# Design review: a nanobody against a Flavobacteriaceae antibiotic biosynthesis monooxygenase

Target sequence: MHILNITFSVDPSVEEGFVSAVQQQIIPKLDHKSSLLRIHSDANTHPTFGLQIEFDSSSAVRDFKNIGLESIYQQLHTPFPNKWVSFATELEKLIP

Starting nanobody (VHH, 112 residues): EVQLVESGGGLVQAGGSLRLSCVASGITISNNIMAWYRQPPGNERDWVATIGRRFTIYADSVKGRFTVSRDNAKNTLYLQMNSLEPEDTATYYCWDFRSDIWGQGTLVTVSS

This is the structural model for those sequences.
Amino acid sequence: MHILNITFSVDPSVEEGFVSAVQQQIIPKLDHKSSLLRIHSDANTHPTFGLQIEFDSSSAVRDFKNIGLESIYQQLHTPFPNKWVSFATELEKLIP
Amino acid sequence: EVQLVESGGGLVQAGGSLRLSCVASGITISNNIMAWYRQPPGNERDWVATIGRRFTIYADSVKGRFTVSRDNAKNTLYLQMNSLEPEDTATYYCWDFRSDIWGQGTLVTVSS
Repeated sequence: MHILNITFSVDPSVEEGFVSAVQQQIIPKLDHKSSLLRIHSDANTHPTFGLQIEFDSSSAVRDFKNIGLESIYQQLHTPFPNKWVSFATELEKLIP
Repeated sequence: EVQLVESGGGLVQAGGSLRLSCVASGITISNNIMAWYRQPPGNERDWVATIGRRFTIYADSVKGRFTVSRDNAKNTLYLQMNSLEPEDTATYYCWDFRSDIWGQGTLVTVSS
């Protein structure tokens, strides 16, 4: 199993709205099992979240990055421009 | 079919007020994330405000002067614009997150 983890650092002024958008509009439209996690770290100055999307293979992750990831970014940009930054990391699950 | 139709634009003197409407059909907007954008003549679309179920956020340039609200019975989103300035001159658009649909826009001209 492979996981695309998208880390978002979000301006506190839009935290509730951003979480709601991901939970109610982004996640339900994904064709993959997914979850939204809060990331706790002393280094984080802004609310930080991980959207984790599950894939059967690394090639499926790569295909999603080409189209699906940009679609997620566009959908979140329009309501929350300049209020968040992100980066994506591919994870491989070593233990079921 | 989802449609958004803006109205209420026009010519107004600086310091004046104007209320824009965005009437939705094909969706119920009461809890939707929706936004107002504006496009000044010869410029790109700029974000104005976003409204959701329990939040409203504004661009710094309009905070304290503009207010977004909804009328659920009329399925209508509003933008109340007070203390208008010439730099507020633009075509104003509404947008709905769920449908990813834009309205056709309504022109606001603020004269000095």

The site on the monooxygenase comprised a mostly helical stretch from Ser13 to Lys29, and a helix end and loop from Gln75 to Lys83. In the starting binder, Ile33 of CDR1, Phe55 and Ile57 of CDR2, and Phe97 and Arg98 of CDR3 lay along the first stretch. Binder residues Tyr37, Trp47, Thr50, Trp95 and Trp102 gathered around target Thr78, Pro79 and Pro81. Numbering is sequential along each chain and follows no antibody scheme.

Every binding outcome here was computed from predicted structures, and nothing was measured. Each step mutated the incumbent, the best design so far, and mutations were carried forward only when predicted binding improved.

## Step 1: F97Y

Consider F97Y, which tended to worsen predicted binding. In CDR3, Phe97 had rested against target Ala21, Gln25, Ile26 and Gln75. Tyrosine exchanged Ile26 for Pro79, while binder Ile57 lost target Phe80 and binder Arg98 lost its backbone hydrogen bond to target Lys29. The added hydroxyl found no hydrogen-bond partner and may have nudged the binder out of place.

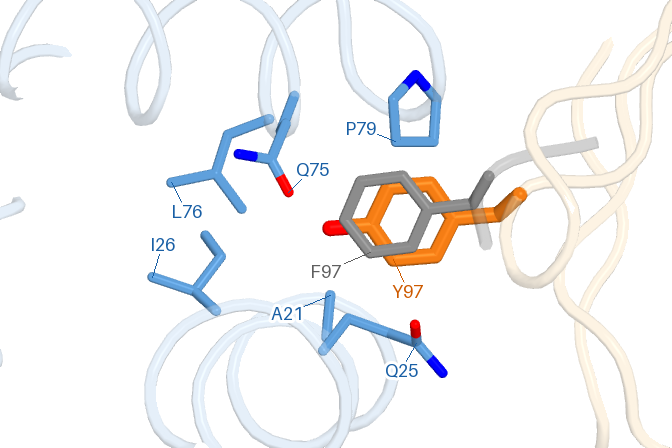
F97Y, with the old side chain gray, the new one orange, and target residues including Ala21, Ile26 and Pro79 blue. The close-ups each come from a single predicted structure, whose polar contacts are dashed; only those that persist from model to model count as bonds in the text.

## Step 2: R54D+I57G

Once R54D+I57G was made in CDR2, binding was expected to decrease relative to the incumbent. Arg54 had only grazed target Glu16, whereas Ile57 had covered target Val14 and Phe80. Neither replacement held a steady contact. Uncovering that hydrophobic patch was a plausible cost, though placing an aspartate near a glutamate could also have contributed.

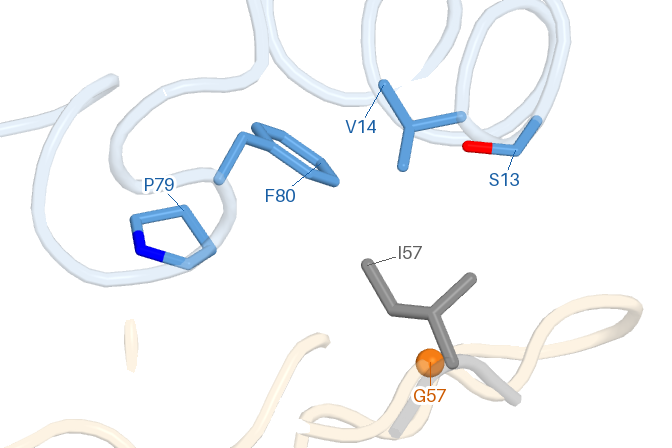
I57G beside target Ser13, Val14, Pro79 and Phe80.

## Step 3: I33L+W95Y

When I33L+W95Y was introduced, predicted binding declined sharply. Ile33 had touched target Ala21, and Trp95 in CDR3 had lain against target Thr78 and Pro79. The variant could not be placed reliably on the target. Either the smaller ring or the shifted branch of leucine might have spoiled the fit.

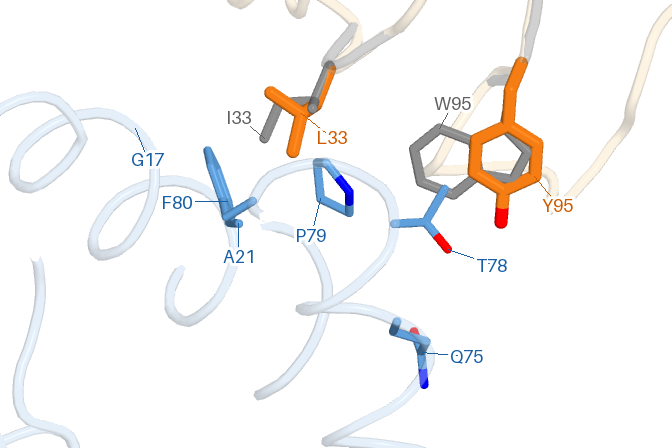
I33L+W95Y laid onto the incumbent's pose, near target Ala21, Thr78 and Pro79.

## Step 4: T50L+R98K

The binder bearing T50L+R98K was predicted to engage the target far less tightly than the incumbent. Thr50 in CDR2 had sat against target Pro79 and hydrogen-bonded to its backbone, while Arg98 had bonded through its own backbone to target Lys29. No dependable pose emerged. Leucine is bulkier than threonine and lacks its hydroxyl, making it the likelier culprit, but the mutations were not separated.

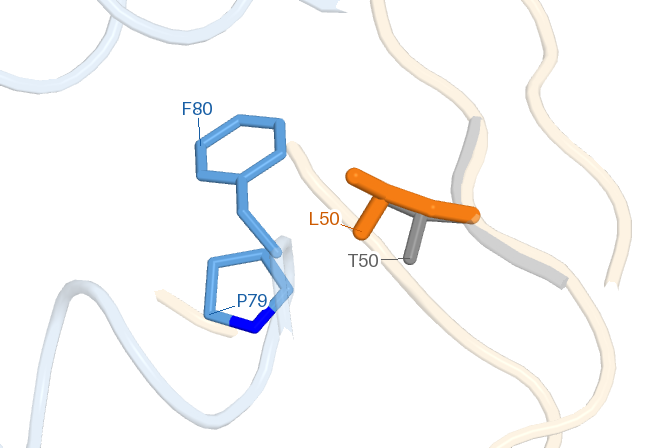
T50L laid onto the incumbent's pose, beside target Pro79 and Phe80.

## Step 5: I33W+A35K

Under I33W+A35K, modelled binding was much worse. In CDR1, Ile33 had met target Ala21, and Ala35 had made no lasting target contact. The variant's position was uncertain. Both replacements added considerable bulk, and lysine added charge, so crowding was a reasonable guess.

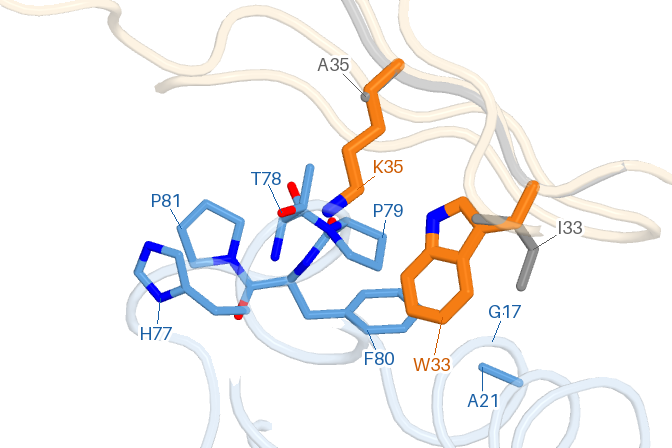
I33W+A35K laid onto the incumbent's pose, with target Ala21, Thr78, Pro79 and Phe80.

## Step 6: R54Y+F97I

The pair R54Y+F97I tended to leave predicted binding alone, and the incumbent stayed. Tyr54 made fuller contact with target Glu16 than arginine had. Ile97 kept target Ala21 and Gln25 but gave up Ile26 and Gln75. A gain may have offset a loss, or both changes may have mattered little.

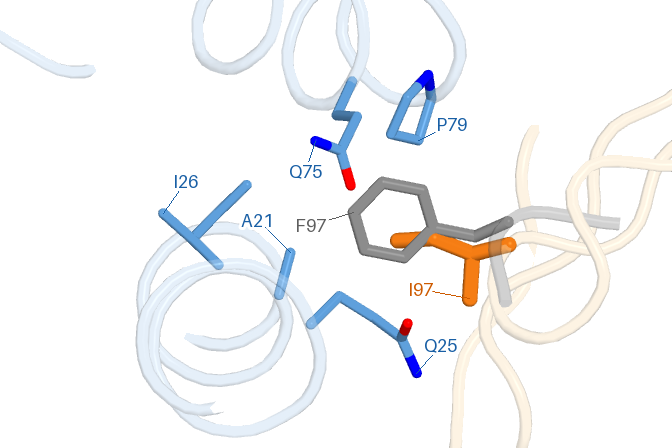
F97I among target Ala21, Gln25, Ile26 and Gln75.

## Step 7: A35Q

With A35Q in place, binding was expected to fall far below the incumbent's. Ala35 had no steady partner on the target, and the variant had no reliable pose, so contacts did not explain the result. Together with the earlier lysine variant, it suggested that this position lacked room for a long polar side chain.

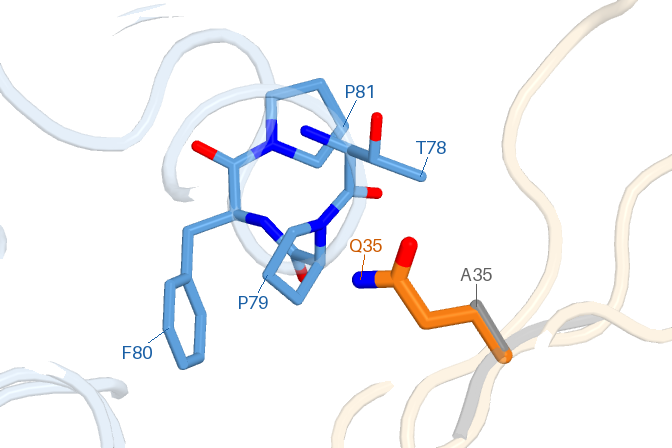
A35Q laid onto the incumbent's pose, near target Thr78 through Pro81.

## Step 8: I33H

When I33H was introduced, predicted binding declined. Isoleucine had touched target Ala21, whereas histidine also reached Ser20 and Phe80 and hydrogen-bonded to the Gly17 backbone. Binder Phe97 gained target Pro79 as well. The added contacts did not account for the decline; perhaps burying a polar ring cost more than its hydrogen bond returned.

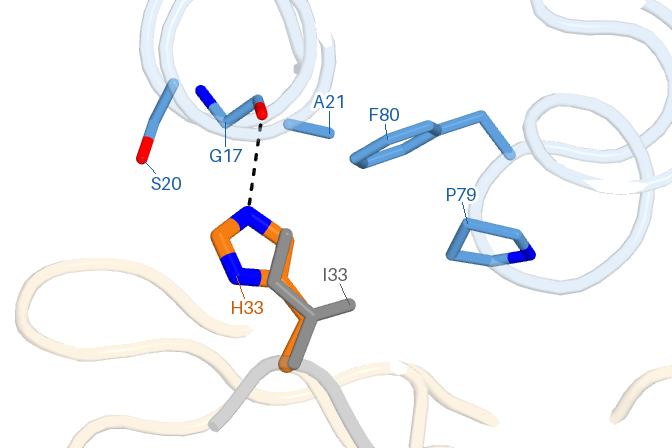
I33H with target Gly17, Ser20, Ala21 and Phe80.

## Step 9: F97M

The binder bearing F97M was predicted to engage the target more tightly, and it became the incumbent. Met97 retained target Ala21, Gln25 and Gln75 while losing Ile26, which was evidently dispensable. A flexible, unbranched hydrophobic chain may have settled between the target helices more easily than a rigid ring or a branched isoleucine.

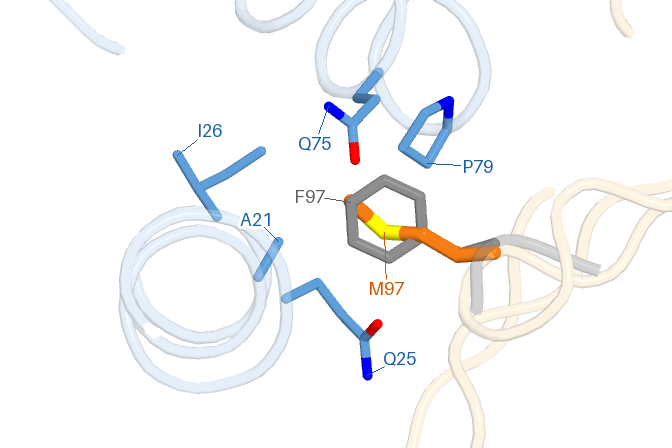
F97M among target Ala21, Gln25, Ile26 and Gln75.

## Step 10: R54K

Under R54K, predicted binding was essentially unaffected, and the Met97 incumbent remained. Lysine lay against target Glu16, which arginine had merely brushed. The swap preserved the positive charge, and the closer contact appeared to count for little at this edge of the site.

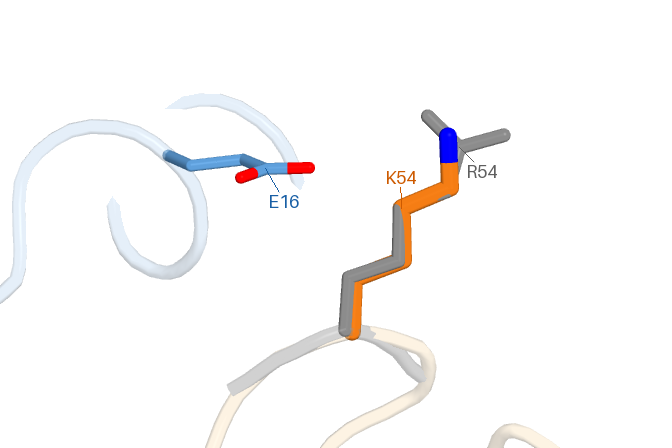
R54K beside target Glu16.

## Step 11: I33L+F55W

The combination I33L+F55W tended to worsen predicted binding. In the incumbent, Ile33 touched target Ala21 and Pro79, and leucine added Phe80. In CDR2, Trp55 covered target Gly17 and Phe80 just as phenylalanine had. These contacts offered no clear cause, and neither mutation could be blamed alone.

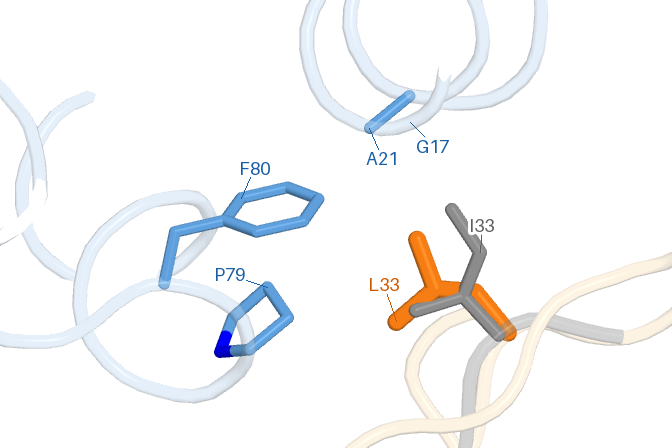
I33L with target Gly17, Ala21, Pro79 and Phe80.

## Step 12: I33P+R98K

Once I33P+R98K was made, binding was expected to drop steeply. Ile33 had met target Ala21 and Pro79, and Arg98 had by now come to rest on target Gln25. The variant could not be positioned with confidence. Proline may have distorted the CDR1 backbone, although R98K had also appeared in step 4 and could not be cleared.

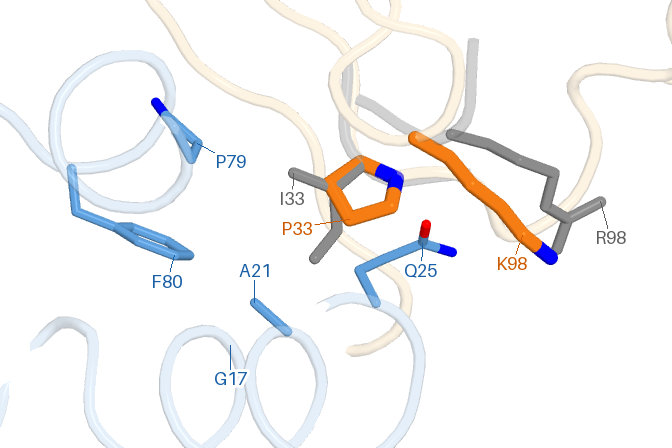
I33P+R98K laid onto the incumbent's pose, near target Ala21, Gln25 and Pro79.

## Step 13: I33R

When I33R was introduced alone, predicted binding declined severely. No trustworthy pose showed what replaced the isoleucine's contacts with target Ala21 and Pro79. A long, charged side chain probably suited this nonpolar patch poorly, consistent with the milder setback from histidine.

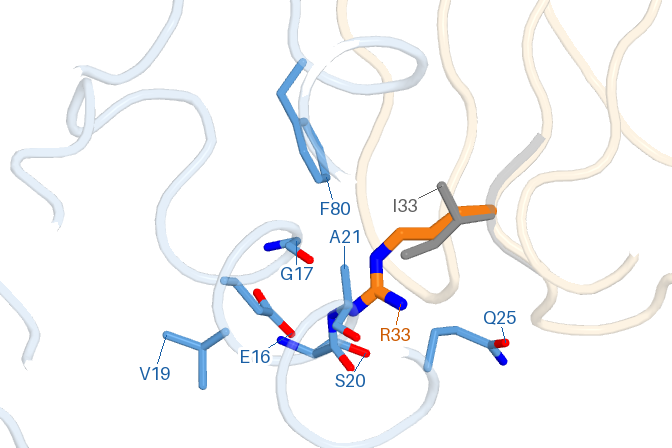
I33R laid onto the incumbent's pose, with target Gly17, Ser20, Ala21 and Phe80.

## Step 14: F55W+I57H

The binder bearing F55W+I57H was predicted to hold the target more tightly, and both mutations joined F97M in the incumbent. Trp55 kept target Gly17 and Phe80, extended to Glu16 and Ser20, and hydrogen-bonded to Ser20. His57 kept target Val14, gave up Phe80, and hydrogen-bonded to the backbone at Ser13 and Gly17. Elsewhere, binder Ile33 lost target Pro79, and binder Arg98 lost target Gln25.

Both new rings combine a flat packing surface with hydrogen-bonding nitrogen, which plausibly suited the polar groups around the start of the target helix. Trp55 had not reached target Ser20 in step 11, so the pair may have worked together.

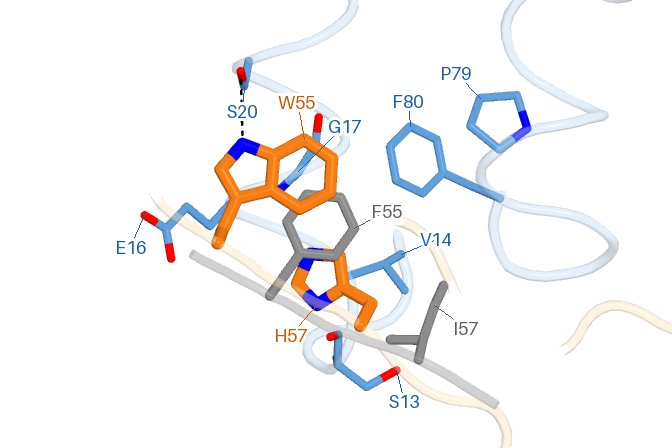
F55W+I57H with target Ser13, Val14, Gly17, Ser20 and Phe80.

## Step 15: N31Y+W55Q

Under N31Y+W55Q, modelled binding was far worse. Position 31 in CDR1 only skimmed target Gln24 before and after. Gln55 hydrogen-bonded to target Glu16 and the Gly17 backbone but lost Ser20 and Phe80, and binder His57 lost its own bond to Gly17. Binder Arg54 gained a salt bridge to target Glu16, and binder Ile33 and Arg98 regained their earlier contacts, without making up the difference. Removing the indole was the likelier cause, though it was not isolated.

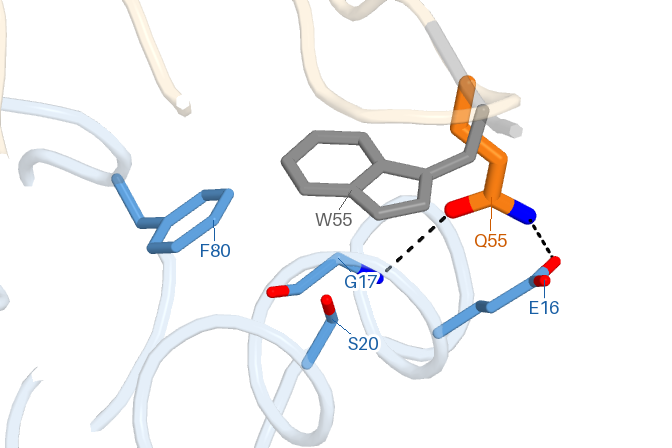
W55Q with target Glu16, Gly17, Ser20 and Phe80.

## Step 16: H57Q

The mutation H57Q tended to worsen predicted binding greatly. Glutamine touched target Val14 and Phe80 but lost the backbone hydrogen bonds to Ser13 and Gly17. Binder Trp55 also came away from target Ser20. Polarity alone thus seemed insufficient, and the histidine ring probably both aimed its own bonds and helped position the tryptophan.

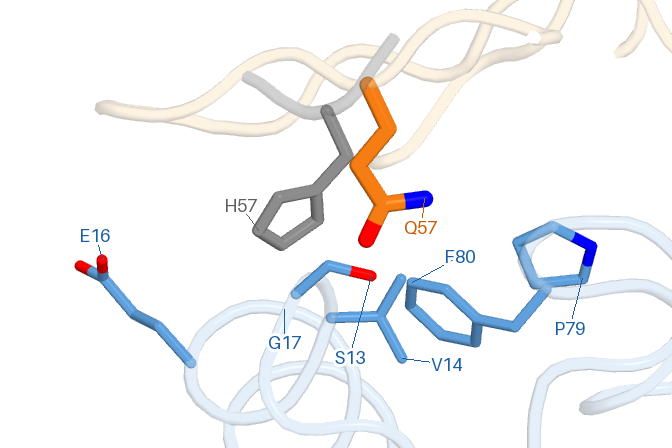
H57Q with target Ser13, Val14, Gly17 and Phe80.

## Step 17: T50A

Once T50A was made, binding was expected to decrease greatly relative to the incumbent. Alanine still touched target Pro79 but could not hydrogen-bond to its backbone. A new contact between binder His57 and target Phe80 did not compensate. This pointed to the threonine hydroxyl, which the earlier leucine variant had also lacked.

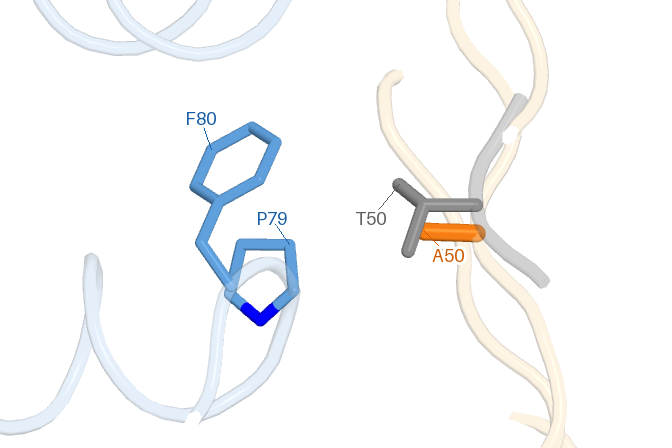
T50A beside target Pro79 and Phe80.

## The final design: F55W+I57H+F97M

The best design carried F55W+I57H+F97M. It was predicted to bind far better than the starting nanobody, with a confidently modelled interface.

Final sequence: EVQLVESGGGLVQAGGSLRLSCVASGITISNNIMAWYRQPPGNERDWVATIGRRWTHYADSVKGRFTVSRDNAKNTLYLQMNSLEPEDTATYYCWDMRSDIWGQGTLVTVSS

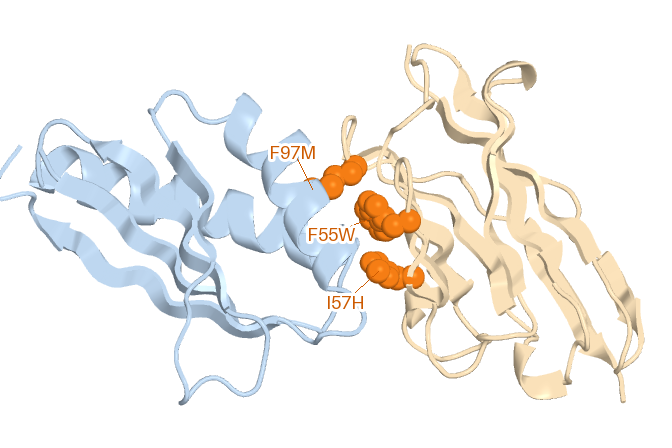
The whole final complex, with the target pale blue, the binder pale orange, and the side chains of F55W+I57H+F97M as orange spheres.

## What this target wants from a binder

The predictions favored rings that both pack and hydrogen-bond along target Ser13 to Ser20, supplied by binder Trp55 and His57. At target Pro79 they favored a small hydroxyl-bearing residue, binder Thr50, bonded to the backbone. Around target Ala21 they preferred nonpolar side chains, with isoleucine at binder position 33 and flexible methionine at 97. Binder Tyr37, Trp47, Trp95 and Trp102 provided aromatic cover for target Thr78, Pro79 and Pro81, with Tyr37 also bonding to the Thr78 backbone, though none was mutated alone.

On the binder, the predictions disfavored polar or charged residues at 33, long polar side chains in place of Ala35, loss of the hydroxyl at 50, and glutamine at 57 and probably at 55. Position 54 appeared more tolerant, accepting lysine with little change in predicted binding.